The target is ADP-ribose pyrophosphatase from Methylococcaceae.

Target sequence: MQEIQMDNKGPSAPPIPAVGVGGLIFNDQGHVLLIARRNPPRAGEWHIPGGRLEPGETLAACCSREIWEETGIRAIPESIVAVADRQIDGFHYVIIDFMAALSENEDGAAPCPGSDALDAGWFDPEHLDELPLVEGLEEVIAAGKRLRNGKNKGLSLDSHHSWLYA

Starting nanobody, numbered sequentially along the chain: QVQLVESGGGSAQPGGSLRLSCAVSGSIAGIIPMGWFRQAPGKQRELVARIGSDGIKTNYADSVKGRFTISRDNGWNTVYLQSNSLKPEDSAVYYCNVLGVDADTQAVQDYWGQGTQVTVSS

Modelled complex:
């Protein structure tokens, strides 16, 4: 998510909702891929890679594209793990967070932050205390852990482009 | 089904050039990045260069920056790698790679070519 548009109308009109998409990726060591945001809002805070859904784009394509653009990592979304409804600083985002798997030959790959990220890296989710985190990150990671451990089911893509319980 | 057809590999002298191409065909609705990896004997497959869907955003391995140029023709879903100033350490099997959207399911999938050998004399 390079930038969230701030030109919604004044306080008497609610902002028009936009769709954000994020990707939660665990590597073989159980570390998560995070980026430090370059641009406002929340510049300098760490979150999963993600950005705004573009016209004509599916949710899954958006997820993979944003991960690629922000980190240079190839990943394939497999399940939706969270839907977040965020109204913050004059924005309204519905955020769809996927759990995504690294593509073939990406194991061990070091991220290369894109122009829209200050930094990117693999982090131990048990040791995030010293990072400034975007609100909600720890909850998304916890949801991803439950799915990864088989305790929860996520939503999976069907043949009609719907994400459903499998 | 999706096919990746690679061409342009072969032998070169140090300082020479080769142009690799990879054409993507079949039931693909969109391409996110496409590009090239390479694998030398006894080494893991490594990124060489990638180009995004806009045909402009690129990423290169440090070892090839300034020598290799990636480009694409969006009309035919073809990616090119112009490989100049070749060195013996560039010898490897070069694989075309596409992260794409299946036209029927809308699922994101990873596609690989069969590889083409590039050999630079030592």
């Amino acid at each position: 998510m390079q930038e969230i548009q701030m030109d919604n109308k004044g306080p008497s009109a609610p902002p028009i909702p936009a769709v954000g998409v994020g990707g939660l990726i665990f590597n073989d060591q159980g570390h998560v891929l995070l980026i430090a945001r370059r641009n406002p809002p929340r510049a300098g805070e760490w979150h999963i890679p993600g950005g705004r859904l573009e016209p004509g784009e599916t949710l899954a394509a958006c997820c993979s594209r944003e991960i690629w653009e922000e980190t240079g990592i190839r990943a394939i979304p497999e399940s939706i793990v969270a839907v977040a409804d965020r109204q913050i600083d004059g924005f309204h985002y519905v955020i769809i967070d996927f759990m995504a798997a690294l593509s073939e030959n990406e194991d061990g790959a070091a991220p290369c932050p894109g122009s829209d990220a200050l930094d990117a890296g693999w982090f131990d989710p048990e040791h995030l205390d010293e990072l400034p985190l975007v609100e909600g990150l720890e909850e998304v990671i916890a949801a991803g852990k439950r799915l990864r451990n088989g305790k929860n089911k996520g939503l999976s893509l069907d043949s009609h482009h719907s994400w459903l319980y499998a | 089904q999706v096919q990746l057809v690679e061409s342009g590999g072969g032998s070169a002298q140090p300082g020479g050039s080769l142009r690799l191409s990879c054409a993507v065909s079949g039931s693909i609705a969109g391409i996110i990045p496409m590009g090239w990896f390479r694998q030398a004997p006894g080494k893991q497959r490594e990124l060489v260069a990638r180009i995004g869907s806009d045909g402009i955003k690129t990423n290169y391995a440090d070892s090839v920056k300034g020598r290799f140029t990636i480009s694409r023709d969006n009309g035919w879903n073809t990616v090119y790698l112009q490989s100049n100033s070749l060195k013996p350490e560039d010898s490897a099997v070069y694989y075309c790679n596409v992260l794409g959207v299946d036209a029927d399911t809308q699922a994101v999938q990873d596609y690989w070519g069969q590889g083409t050998q590039v050999t630079v004399s030592s």

Every structure and binding outcome here is predicted by computation, not measured.

## Variant 1: G52F, N59Q, L99I

The binder's Gly52 and Asn59, in CDR2, graze target Trp68, while its Leu99, in CDR3, rests against target Arg74 and Ile76. How do G52F, N59Q and L99I together alter recognition of the target?

Predicted recognition worsens sharply, and the starting design remains the baseline. The variant cannot be placed reliably on the target, so no contacts explain the loss, and no single mutation can be blamed.

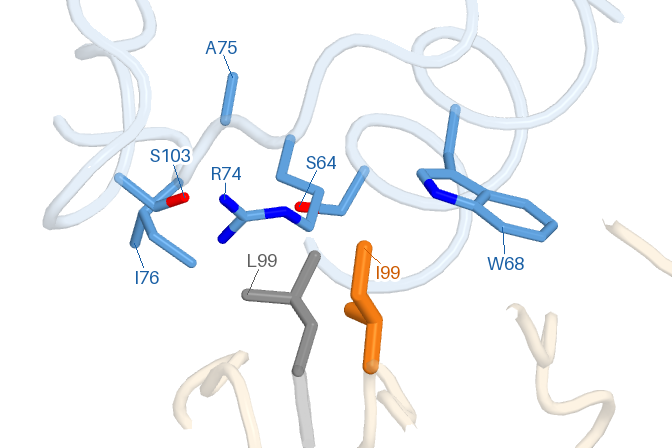
L99I, with the old side chain in gray, the new one in orange, and target residues including Arg74 and Ile76 in blue. Throughout, dashed lines are the polar contacts of just the one model drawn; the description keeps to bonds found in a majority of the models.

## Variant 2: N97W

Asn97, in the binder's CDR3, lies against target Arg74 and hydrogen-bonds to it. Is binding preserved in the N97W variant?

No, predicted binding is reduced, so Asn97 stays. The tryptophan contacts target Trp68 and Arg74, but the hydrogen bond disappears and the binder shifts, rearranging other contacts. A small polar side chain probably suits this spot better than a bulky ring.

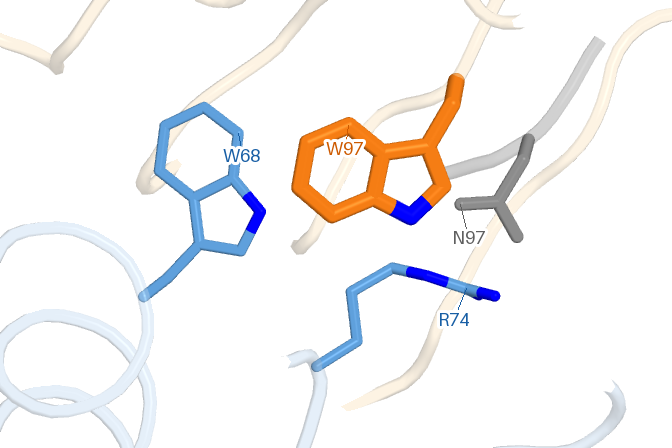
N97W beside target Trp68 and Arg74.

## Variant 3: K57R

Lys57, in the binder's CDR2, has no consistent contact with the target. Would K57R hurt how this binder sticks?

No, it is predicted to help, and K57R joins the baseline. The arginine lies against target Trp68 and Glu69 and hydrogen-bonds to the target backbone at Trp68 and Cys112. Its broad guanidinium group can probably bridge backbone oxygens in a way lysine cannot.

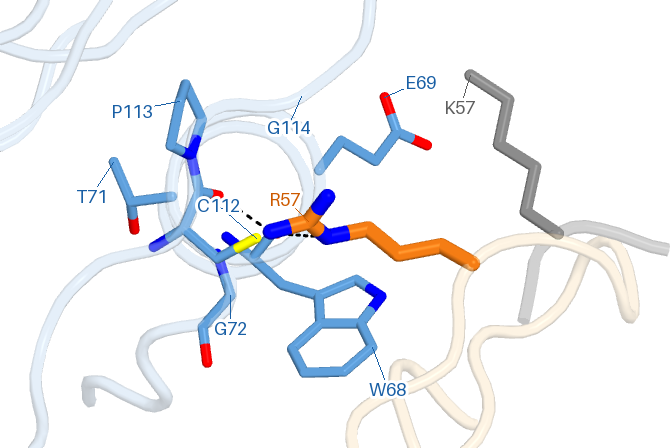
K57R with target residues including Trp68, Glu69 and Cys112.

## Variant 4: P33V

In the baseline, Pro33 of CDR1 touches target Trp68 and Arg74. Is P33V predicted to strengthen or weaken binding?

It is predicted to strengthen it, and the mutation is carried forward. Valine touches the same residues, while binder Arg57 gains contact with target Gly72 and some packing is lost elsewhere. The contacts offer no clear explanation, though valine may fit better or relax the loop's backbone.

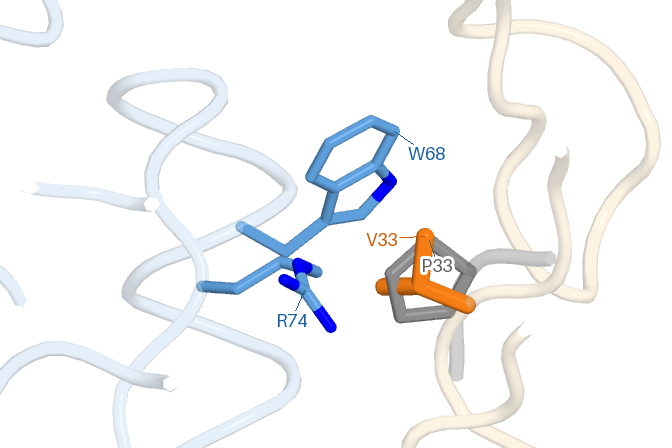
P33V beside target Trp68 and Arg74.

## Variant 5: I56R

The binder's Ile56, in CDR2, makes no lasting target contact. How does I56R alter recognition?

Predicted recognition is essentially unchanged, and the baseline keeps Ile56. The arginine finds no regular partner either, which probably explains why the added charge matters so little.

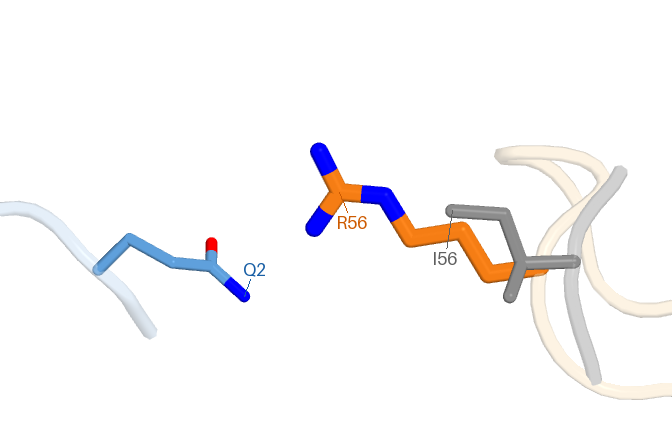
I56R with target Gln2.

## Variant 6: L99F

Leu99, in the binder's CDR3, sits against target Arg74 and Ile76. Is binding preserved in the L99F variant?

No, it is predicted to fall, so leucine stays. Phenylalanine keeps those contacts and adds target Ser64 and Ala75, but binder Asp110 trades its hydrogen bond to the backbone of target Glu104 for one to Ser103. The larger ring may nudge its neighbours out of a better arrangement.

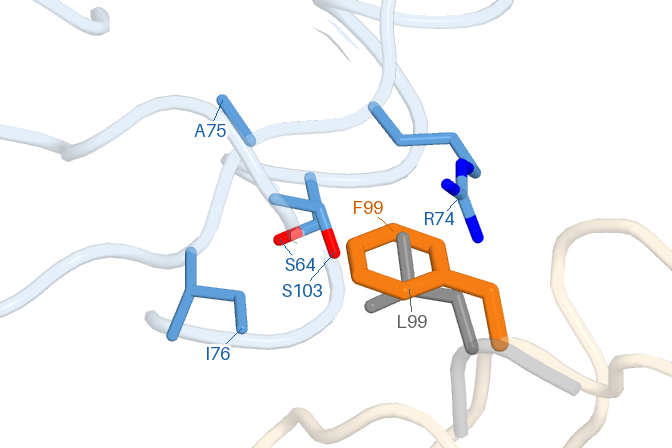
L99F among target Ser64, Arg74, Ala75, Ile76 and Ser103.

## Variant 7: D104E

The binder's Asp104, in CDR3, only brushes target His161. Would D104E hurt binding?

No real effect is predicted, and the mutation is not kept. Glutamate also just skims His161, so the same charge on a longer side chain seems to offer nothing new.

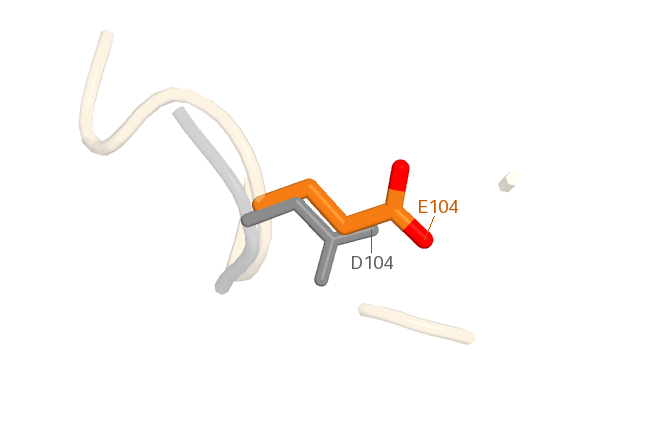
D104E, with no target residue close enough to draw.

## Variant 8: V108H

Val108, in the binder's CDR3, nestles against target Ala60, Ile76 and Pro77. Is V108H predicted to strengthen or weaken binding?

It is predicted to weaken it greatly, and Val108 stays. No dependable bound arrangement emerges, so the new contacts are unknown. A larger, more polar histidine plausibly fits poorly against this nonpolar patch.

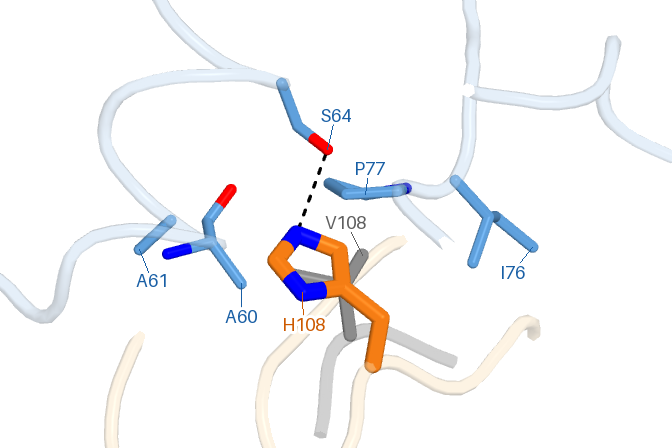
V108H with target residues including Ala60, Ile76 and Pro77.

## Variant 9: R50N, G55D, Q106G

The binder's Arg50, in CDR2, touches target Trp68 and the like-charged Arg74, hydrogen-bonds to the backbone of target Gly72, and forms a salt bridge with target Glu106. Gly55 in CDR2 has no stable contact, and Gln106 in CDR3 leans on target His161. How do R50N, G55D and Q106G together alter recognition?

Predicted recognition improves, and all three enter the baseline. Binder Asn50 keeps only the Trp68 contact, Asp55 finds no partner, and Gly106 makes just glancing contact. Backbone hydrogen bonds appear between binder Arg45 and target Asn105, and between binder Asp104 and target His161. Less repulsion near Arg74 or a more flexible CDR3 could contribute, but the mutations' effects cannot be separated.

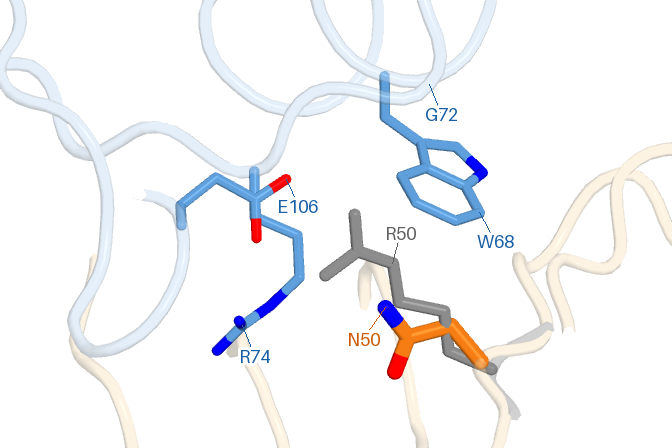
R50N with target Trp68, Gly72, Arg74 and Glu106.

## Variant 10: D104E

The binder's Asp104 now makes a backbone hydrogen bond to target His161. Is binding preserved with D104E in this setting?

Yes, predicted binding is essentially preserved, and the baseline does not change. Glutamate makes the same bond, which probably depends little on side-chain length because it runs through the backbone.

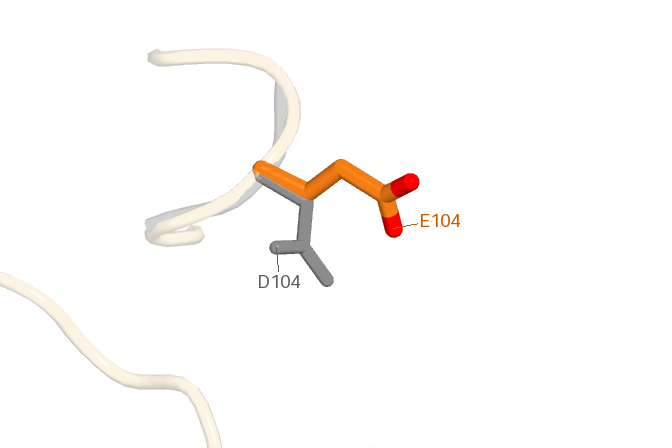
D104E, with no target residue near enough to be shown.

## Variant 11: T105D

Next along the binder's CDR3, Thr105 also makes a backbone hydrogen bond to target His161. Would T105D hurt how the binder sticks?

No, it is expected to make little difference, and Thr105 stays. Aspartate retains the bond, again suggesting that the loop's path matters more here than the side chain.

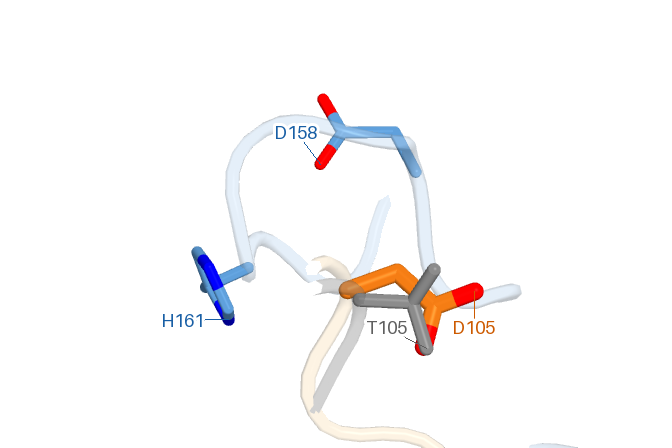
T105D near target Asp158 and His161.

## Variant 12: G52N

Gly52, in the binder's CDR2, lightly touches target Trp68. Is G52N predicted to strengthen or weaken binding?

It is predicted to weaken it, so glycine is retained. Asparagine presses against Trp68, but binder Val33 loses contact with target Arg74, binder Arg57 with target Gly72, and binder Asp104 its hydrogen bond to target His161. A side chain here may push the surrounding interface out of place.

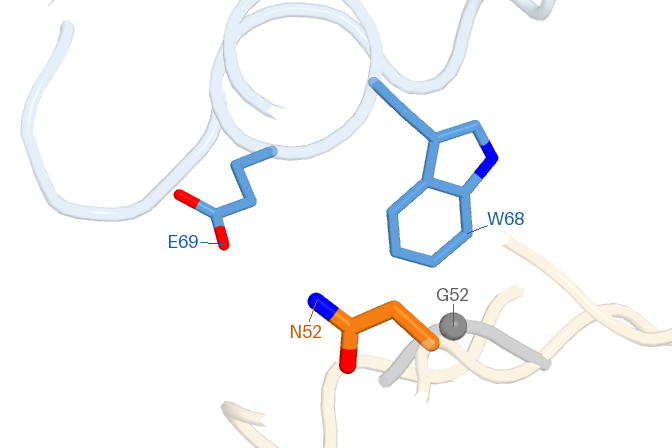
G52N beside target Trp68 and Glu69.

## Variant 13: V33W

The binder's Val33, in CDR1, contacts target Trp68 and Arg74. How does V33W alter recognition?

Predicted recognition becomes far worse, and valine stays. Tryptophan keeps contact with Arg74 but not Trp68. In the binder's framework, Phe37 parts from target Asn105, and Arg45 loses its salt bridge to target Glu104 and its backbone hydrogen bond to Asn105. The ring is probably too large for a space that accepts proline or valine.

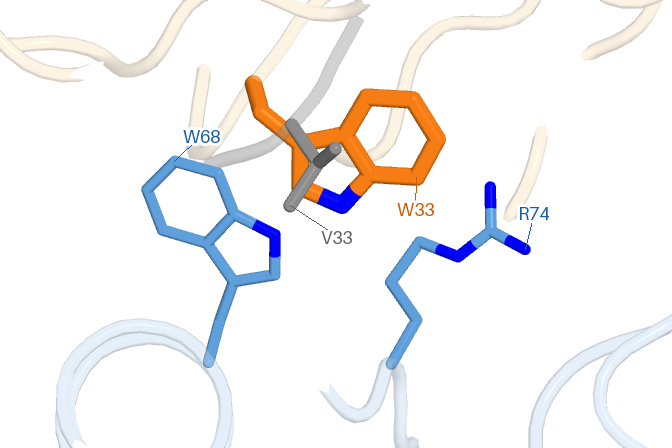
V33W with target Trp68 and Arg74.

## Variant 14: I32T, T105A, V108A

Ile32, in the binder's CDR1, rests on target Ser64 and Arg65. In CDR3, Thr105 makes its backbone hydrogen bond to target His161, and Val108 touches target Ala60, Ser64, Ile76 and Pro77. Is binding preserved with I32T, T105A and V108A together?

No, predicted binding is reduced, and none is kept. Binder Thr32 adds contact with target Trp68, but Ala105 loses the hydrogen bond and Ala108 reaches only target Pro77. Thinner nonpolar packing at position 108 is a plausible cause, though this variant does not isolate it.

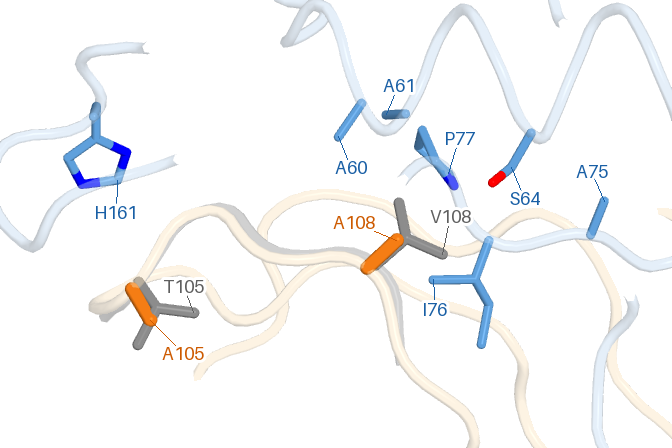
V108A and T105A with target residues including Ala60, Ile76, Pro77 and His161.

## Variant 15: L99F

In the current baseline, binder Leu99 still lies against target Arg74 and Ile76. Would L99F hurt binding here?

Yes, it is predicted to hurt, and Leu99 stays. The ring also reaches target Ser64, Ala75 and Ser103, but binder Arg45 loses its salt bridge to target Glu104 and its hydrogen bonds to Asn105. As before, extra bulk seems to gain packing at the expense of polar contacts.

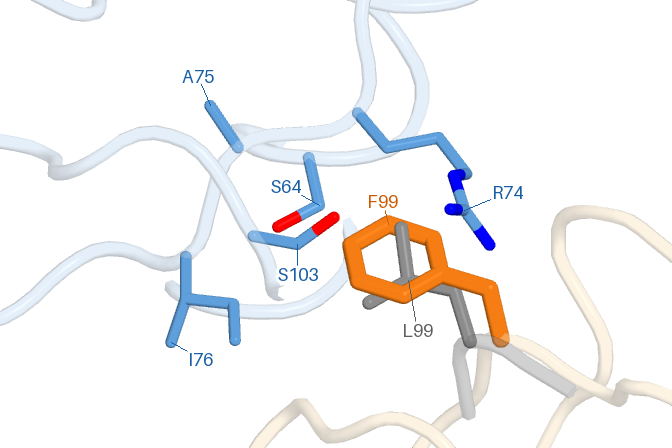
L99F surrounded by target Ser64, Arg74, Ala75, Ile76 and Ser103.

## The final design and what the target favors

The best design is variant 9, which carries P33V, R50N, G55D, K57R and Q106G. It is predicted to bind far better than the starting nanobody, and its interface is modelled with confidence.

Final sequence: QVQLVESGGGSAQPGGSLRLSCAVSGSIAGIIVMGWFRQAPGKQRELVANIGSDDIRTNYADSVKGRFTISRDNGWNTVYLQSNSLKPEDSAVYYCNVLGVDADTGAVQDYWGQGTQVTVSS

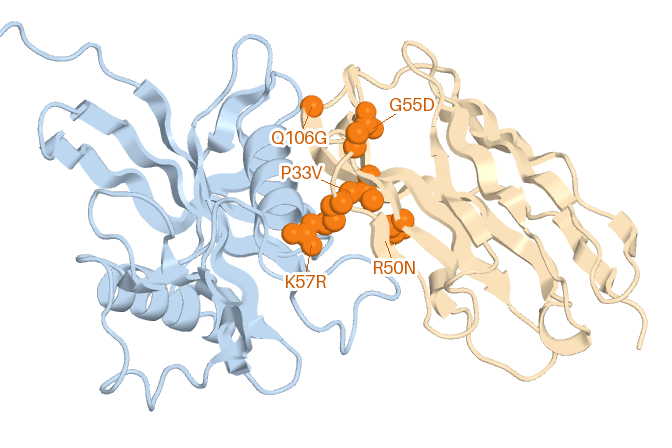
The final complex, with the target in pale blue, the binder in pale orange, and side chains that differ from the start as orange spheres.

The predictions favor compact side chains around target Trp68 and Arg74: valine at binder position 33, leucine at 99, a hydrogen-bonding asparagine at 97, and glycine at 52. They also favor arginine at 57 to reach the target backbone, and valine at 108 to cover target Ala60, Ile76 and Pro77. Binder Asn50, Asp55 and Gly106 are supported only as a set.

Polar contacts complete the modelled interface. Binder Asp110 pairs with target Arg74, framework Arg45 and Trp112 engage the target loop around Glu104, and binder positions 104 and 105 make backbone hydrogen bonds to target His161. The single mutations tried at binder positions 56, 104 and 105 make little predicted difference.

The predictions argue against aromatic bulk at 33, 97 and 99, histidine at 108, and asparagine at 52. They favor a close fit that preserves the surrounding hydrogen bonds and salt bridges over a larger side chain that merely touches more of the target.